The target is antibiotic biosynthesis monooxygenase from Burkholderiales.

Target sequence: MQYTVALQDFPEIPADVRQQAERRYGKTLEKALGGADEVGIAYRAWTNAEDSSEDELSADDRTQALRWQKAAMKAQTEGFNGLGEAPEAYFEIKLVR

Starting minibinder sequence: LRYKRSFKEGKPTFRDIFVIKLLRYLVLQYGEKYKRLRREGAPESEIREVERRIRERLEDLREMEAPDSVMRELEEFLRSQ

Folding the sequences together gives this model.
Amino acid sequence: MQYTVALQDFPEIPADVRQQAERRYGKTLEKALGGADEVGIAYRAWTNAEDSSEDELSADDRTQALRWQKAAMKAQTEGFNGLGEAPEAYFEIKLVR
Amino acid sequence: LRYKRSFKEGKPTFRDIFVIKLLRYLVLQYGEKYKRLRREGAPESEIREVERRIRERLEDLREMEAPDSVMRELEEFLRSQ
Repeated sequence: MQYTVALQDFPEIPADVRQQAERRYGKTLEKALGGADEVGIAYRAWTNAEDSSEDELSADDRTQALRWQKAAMKAQTEGFNGLGEAPEAYFEIKLVR
Repeated sequence: LRYKRSFKEGKPTFRDIFVIKLLRYLVLQYGEKYKRLRREGAPESEIREVERRIRERLEDLREMEAPDSVMRELEEFLRSQ
């Protein structure tokens, strides 16, 4: 399963700097989740869970959602490391196909 | 916007939980920047801008109804300089 990463709400950043941050974010996710295919699978599980409260999910679904959160927070940190500032910006993932 | 509430029946969703974690991270990062700028003797206007950003993120956390433990953690961190 393929995905793309795009930095959002970070205006006036050179395109090459943006692309490098997006690559760093994606690489961090892949490392944390065990590969590019695993990122897509984990993200899909997250999107199925993100609008639910804990009471609405099975223990397995909660575990998968929290696994994503942990990986995404680490990736957020690494993606911003090269930018010199941690603004209101965030990284967005979209599944391809 | 990335940090709008989506609470269901007064309960946070997993998205709300993630947004709270992200806002906490931002406060910690701006707080570290504030401490560094003070140590380096940066211009007062630069320090005030970072303070403004911290205040805005703390208000966002209050609007998200972040747990008291999170708010206490951040207040202690910011007080410690």

Every structure and binding outcome here comes from prediction, and none has been measured.

Problem: What does F18L, in the binder's first helix, do to the starting design?

Solution: It is predicted to be damaging, so the start remains the working design. The binder's Phe18 rests against the target's Trp46, Gln69, Ala72 and Met73. With leucine the pose shifts: the side chain keeps Trp46 but meets Ala65 and Leu66 instead of Ala72 and Met73, and its backbone hydrogen-bonds to Gln69. The broad aromatic ring probably spans this helical surface better.

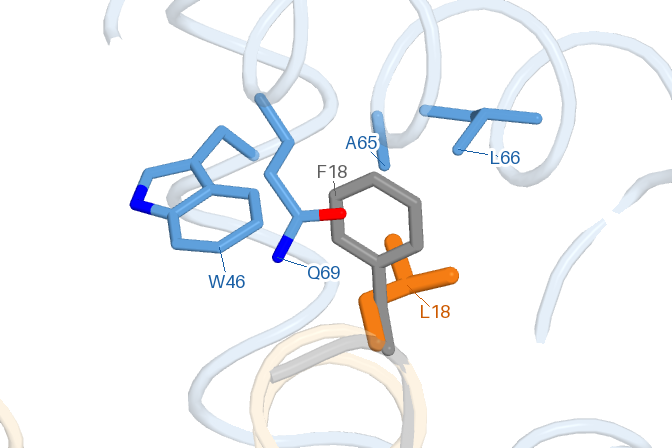
F18L with the old binder laid onto the new pose, showing the old side chain in gray, the new in orange, and target Trp46, Ala65, Leu66 and Gln69 in blue. Each close-up shows one of several predicted models, with close polar atoms joined by dashes; the text counts only contacts that most of the models share.

Problem: How does R15A+R53N, removing an arginine from each of the first two helices, fare?

Solution: The pair ranks lower and is dropped. Binder Ala15 keeps the backbone hydrogen bond to target Glu50 but loses arginine's salt bridges to Glu50 and Asp51. Binder position 53, previously without a steady partner, only grazes target Glu85 as asparagine. Lost charge pairing at position 15 is the likelier cause, though this step cannot separate the substitutions.

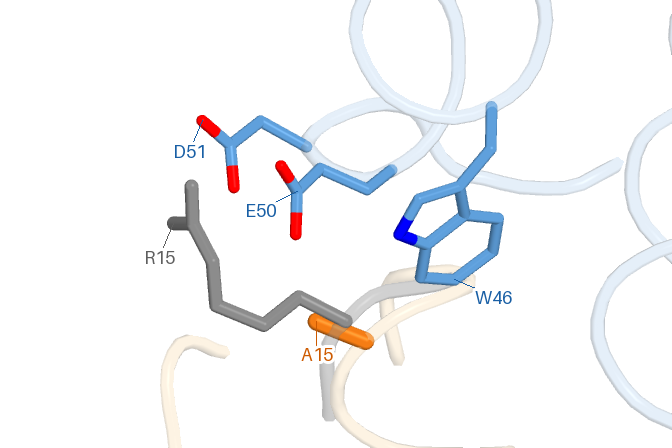
R15A beside target Trp46, Glu50 and Asp51.

Problem: What comes of F14M+L22F, both in the first helix?

Solution: Predicted affinity increases, and this becomes the working design. Binder Met14 occupies the old ring's site among target Trp46, Leu57 and Leu66, adding Ala49 while giving up Ser53, Arg62 and Ala65. Its backbone hydrogen bonds survive. Binder Phe22 keeps leucine's contact with target Gln76 and extends to Ala89 and Tyr90. A flexible chain at one site and a wider ring at the other may each fit better, but neither can be credited alone.

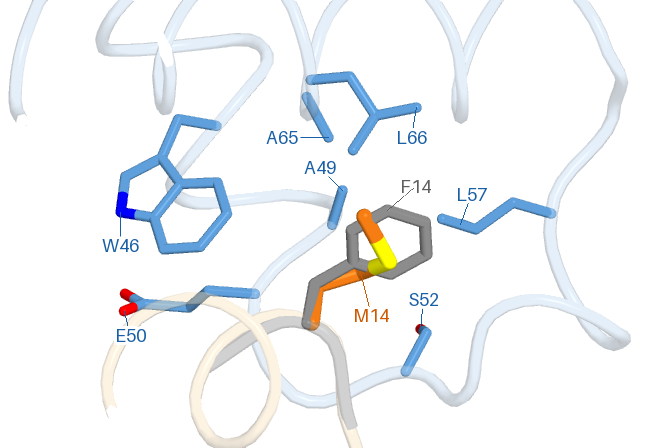
F14M among target Trp46, Ala49, Glu50, Ser52, Leu57, Ala65 and Leu66.

Problem: Does E49Y, in the second helix, make a difference?

Solution: It scores above the working design and is carried forward with F14M+L22F. Neither glutamate nor tyrosine holds a steady contact with the target, so direct contacts do not explain the gain. Elsewhere, binder Tyr25 picks up target Gln76, binder Leu26 picks up Pro87, and binder Tyr3 moves its hydrogen bond from the backbone of target Glu88 to the side chain. Removing a negative charge may help against so acidic a site.

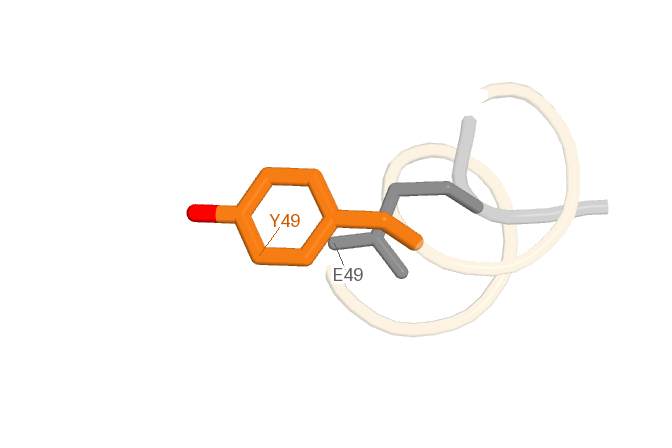
E49Y, with no target residue close enough to draw.

Problem: What happens with Y25R in the first helix?

Solution: The variant is inferior by the score and is set aside. Binder Tyr25 lies against target Met73 and Gln76, whereas arginine retains only Met73 and finds no salt bridge. This uncharged patch seems to prefer a flat ring to an added positive charge.

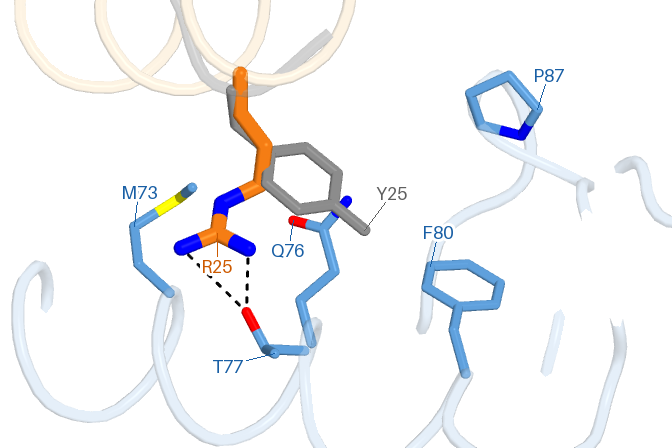
Y25R with target Met73, Gln76, Thr77, Phe80 and Pro87.

Problem: How does the neighboring substitution L26N compare with the working design?

Solution: It ranks lower, and leucine stays. Binder Leu26 sits against Pro87 and Glu88 in a target loop, while asparagine makes no lasting contact. Binder Arg2, Tyr3 and Tyr30 also lose their polar links to target Glu88, suggesting that nonpolar packing helps position the loop for its other partners.

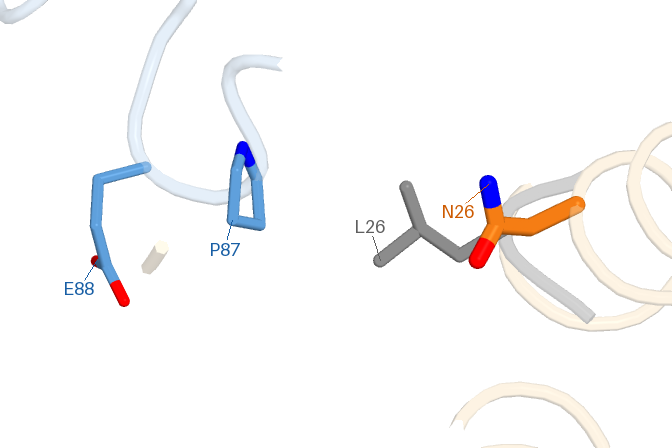
L26N beside target Pro87 and Glu88.

Problem: What is the effect of K8Y, in the loop before the first helix?

Solution: Predicted affinity decreases, so the substitution is discarded. Binder Lys8 forms a salt bridge with target Glu56. Tyrosine has no charge to offer and settles on no other partner, which plausibly accounts for the decline.

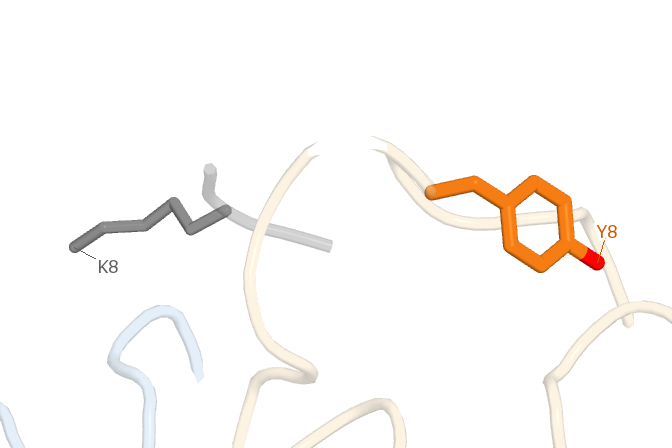
K8Y with the old binder laid onto the new pose and no target residue near enough to draw.

Problem: What if that tyrosine comes with a second loop change, as K8Y+P12T?

Solution: This scores below the working design, which stands. The bridge to target Glu56 is again missing, with binder Tyr8 merely brushing Asp51 and Glu56. Binder Thr12, like the proline before it, skims target Ser53 and Glu54. Binder Glu9 also ends up near target Glu56, so repulsion may add to the lost attraction.

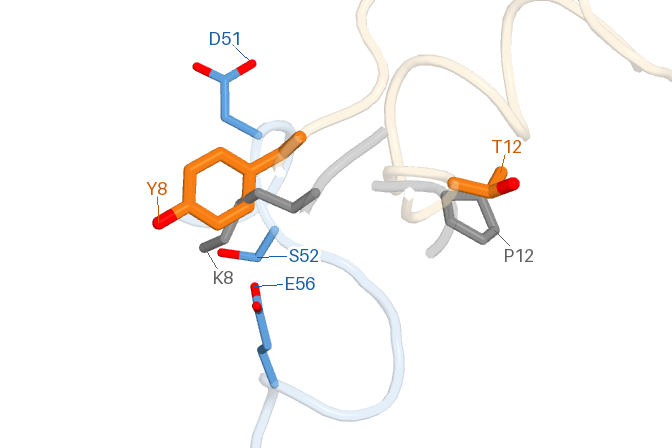
K8Y+P12T with target Asp51, Ser52 and Glu56.

Problem: Where does T13S, just ahead of the first helix, rank?

Solution: It ranks lower, and threonine is retained. Binder Thr13 touches target Asp51 and Ser52, but serine reaches only Asp51. Both side chains carry a hydroxyl, so threonine's extra methyl group probably improves the fit against this target loop.

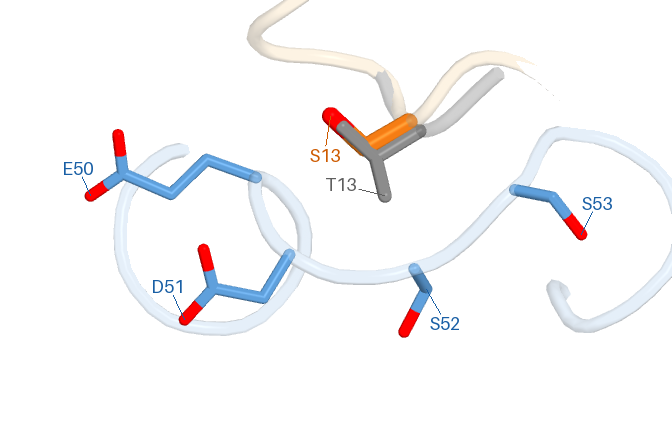
T13S alongside target Glu50, Asp51, Ser52 and Ser53.

Problem: How does the binder's loop respond to K8M?

Solution: The substitution is predicted to be damaging and is not kept. Methionine resembles lysine in length and flexibility, yet it loses the salt bridge to target Glu56 and gains no steady contact. Taken with the tyrosine variants, this points to charge as the useful property at binder position 8.

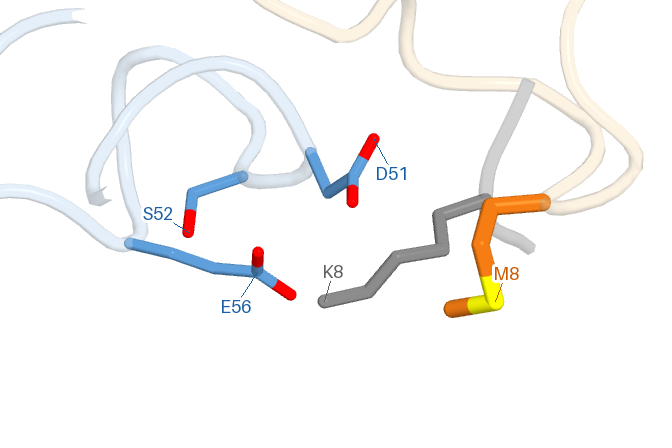
K8M with target Asp51, Ser52 and Glu56.

Problem: What follows from L1F+F22I, at the binder's N terminus and in its first helix?

Solution: Predicted affinity decreases, leaving the working design unchanged. Binder position 1 has no steady target contact with either residue. In the working design, binder Phe22 leans on target Met73 and Gln76, which the shorter, branched isoleucine scarcely reaches. Binder Arg2 and Tyr3 also lose their links to target Glu88. Position 22 is the stronger suspect, although it is not isolated here.

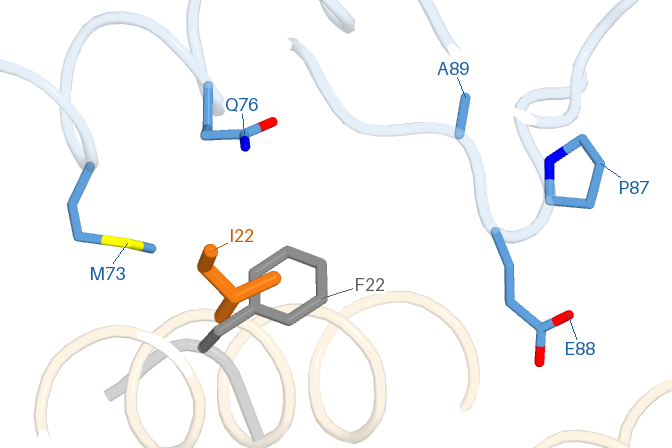
F22I with target Met73, Gln76, Pro87, Glu88 and Ala89.

Problem: What about F22L alone, which restores the starting residue?

Solution: It is inferior by the score, so binder Phe22 remains. Leucine still contacts target Met73 and Gln76, but binder Arg2 and Tyr3 let go of target Glu88, and binder Leu26 leaves Pro87. This step isolates a predicted benefit of phenylalanine in the working design, perhaps because its bulk supports the contacts along the nearby target loop.

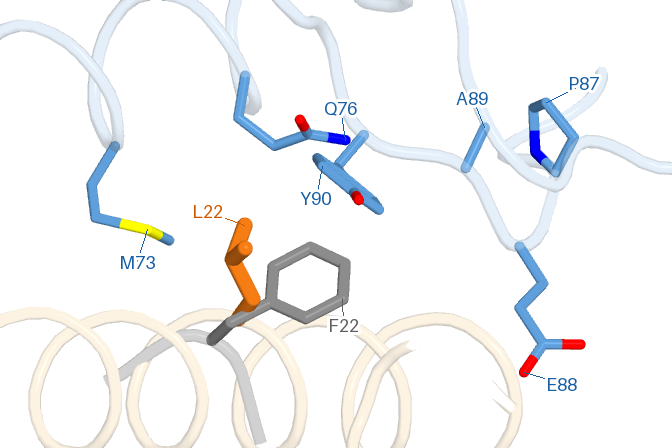
F22L with target Met73, Gln76, Pro87, Glu88, Ala89 and Tyr90.

Problem: How does K33H, farther along the first helix, perform?

Solution: It scores below the working design and is dropped. Binder Lys33 lies against target Glu85 and forms a salt bridge with it. Histidine stays in contact and offers a hydrogen bond instead. Being mostly neutral, it is probably a poorer partner for the carboxylate.

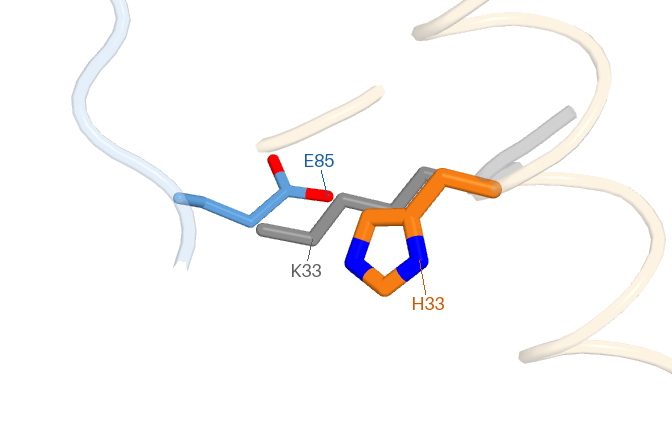
K33H beside target Glu85.

Problem: What does histidine do in the same helix as L26H?

Solution: This variant ranks lower, and binder Leu26 is kept. Histidine gives up leucine's packing against target Pro87 and Glu88 for a glancing touch on Gln76. As with asparagine, binder Tyr3 and Tyr30 lose their hydrogen bonds to target Glu88. Both polar replacements suggest that this position needs a nonpolar side chain.

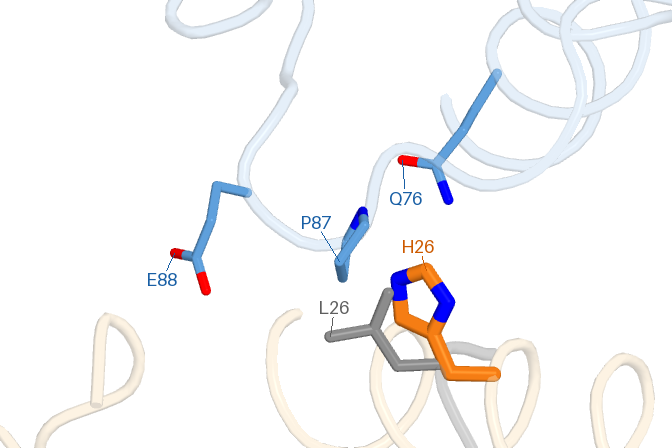
L26H with target Gln76, Pro87 and Glu88.

Problem: What is the result of placing two tyrosines in the binder's opening loop with R2Y+T13Y?

Solution: The pair scores far below the working design and is discarded. Beforehand, binder Arg2 pairs with target Glu88, and binder Thr13 fits against Asp51 and Ser52. Afterward, the binder cannot be placed on the target with confidence, so there are no new contacts to interpret. Lost charge, crowding at position 13, or both could be responsible.

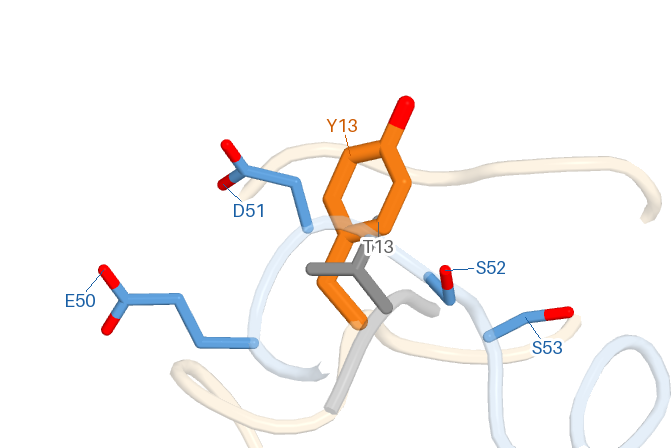
T13Y with target Glu50, Asp51, Ser52 and Ser53.

Problem: How does K8I+K21I, exchanging a loop lysine and a first-helix lysine for isoleucines, turn out?

Solution: It is predicted to be damaging, and both lysines stay. Binder Ile8 loses the bridge to target Glu56 and only grazes Asp51. Binder Ile21 retains target Met73 but loses lysine's packing and hydrogen bond with Gln69. Lysine seems to suit that spot by combining a hydrocarbon stem with a polar tip, though the loss at position 8 could explain the outcome by itself.

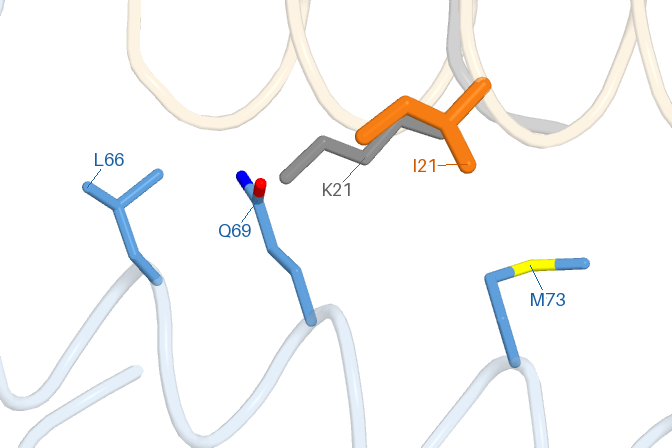
K21I with target Leu66, Gln69 and Met73.

Problem: What does R53N+R57Y do in the second helix?

Solution: Predicted affinity decreases, so the arginines remain. In the working design, binder Arg53 and Arg57 each form a salt bridge with target Glu88. Asparagine has no steady partner, and tyrosine just brushes target Pro87. Binder Arg2 and Tyr3 lose Glu88 too. Dismantling this positive cluster probably drives the decline, with each substitution's share unknown.

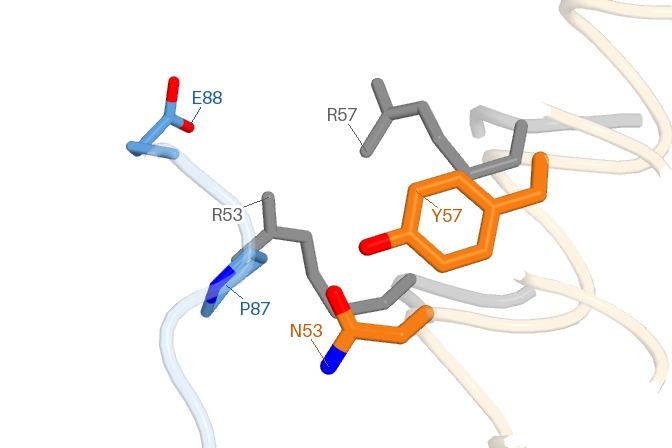
R53N+R57Y with target Pro87 and Glu88.

Problem: Where does L1W+K11L, in the binder's opening loop, leave the design?

Solution: It ranks lower, and neither substitution is adopted. Binder Trp1, like leucine, makes no steady target contact. Binder Leu11 touches target Ser53 in place of lysine's packing and salt bridge with Asp55. A nonpolar contact with serine appears to be poor compensation, although an effect of the tryptophan cannot be excluded.

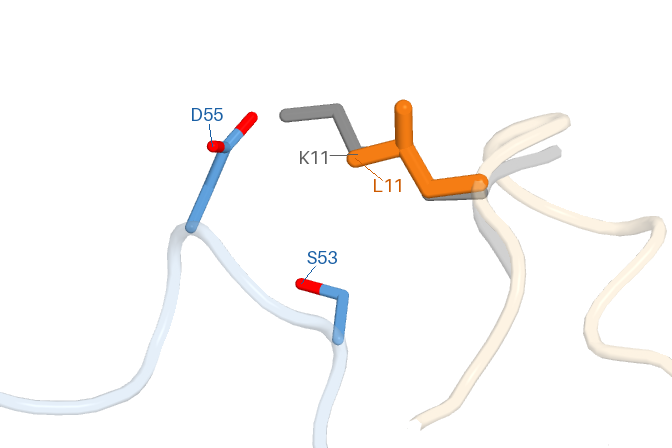
K11L beside target Ser53 and Asp55.

Problem: What happens when K33D reverses a charge in the first helix?

Solution: The variant is inferior by the score and is set aside. Binder Asp33 loses lysine's salt bridge and packing with target Glu85 and finds no replacement. Farther away, binder Phe18 loses target Trp46. Repulsion from Glu85 may contribute, and together with histidine, aspartate suggests that a positive charge matters here.

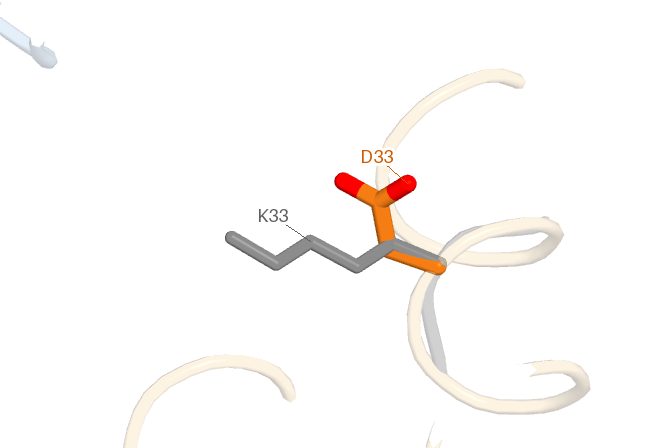
K33D with the old binder laid onto the new pose and no target residue close enough to draw.

The best design overall carries F14M+L22F+E49Y. It ranks far higher than the start, and its interface is predicted with confidence.

Final sequence: LRYKRSFKEGKPTMRDIFVIKFLRYLVLQYGEKYKRLRREGAPESEIRYVERRIRERLEDLREMEAPDSVMRELEEFLRSQ

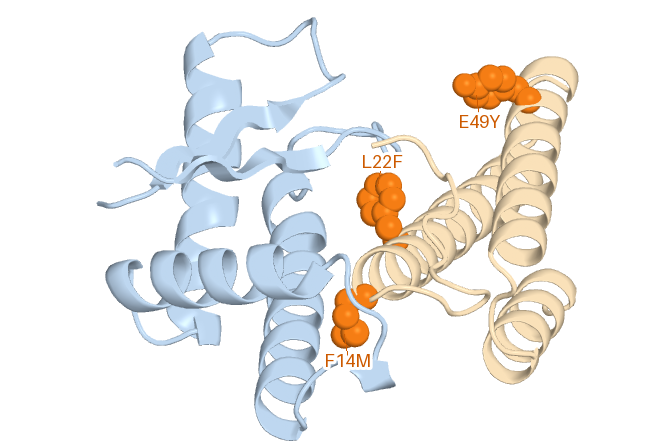
The final complex, with the target in pale blue, the binder in pale orange and the side chains of F14M+L22F+E49Y as orange spheres.

Against this target, the predictions favor a binder helix with a hydrophobic face, flanked by positive charges. Binder Met14 fits among target Trp46, Ala49, Leu57 and Leu66, though its advantage over phenylalanine is never tested alone. Aromatic rings at binder positions 18, 22 and 25 cover the target surface from Trp46 to Met73 and Gln76, and binder Lys21 adds a hydrogen bond to Gln69. Nonpolar Leu26 on the binder suits target Pro87 and Glu88, while binder Thr13 suits Asp51 and Ser52.

Around that core, the favored design answers the target's acidic residues with lysine and arginine. Binder Lys8 pairs with target Glu56, Lys11 with Asp55, Arg15 with Glu50 and Asp51, and Lys33 and Arg36 with Glu85. Binder Arg2, Arg53 and Arg57 gather around target Glu88, joined by hydrogen bonds from binder Tyr3 and Tyr30. The case for charge is clearest at binder positions 8 and 33, which are each changed alone. Away from direct contact, tyrosine is favored over glutamate at binder position 49.

The predictions argue against trading the aromatic rings at binder positions 18, 22 and 25 for smaller or charged side chains, making position 26 polar, trimming Thr13, or neutralizing or reversing the charges that face the target's acids. The combination they disfavor most strongly is R2Y+T13Y.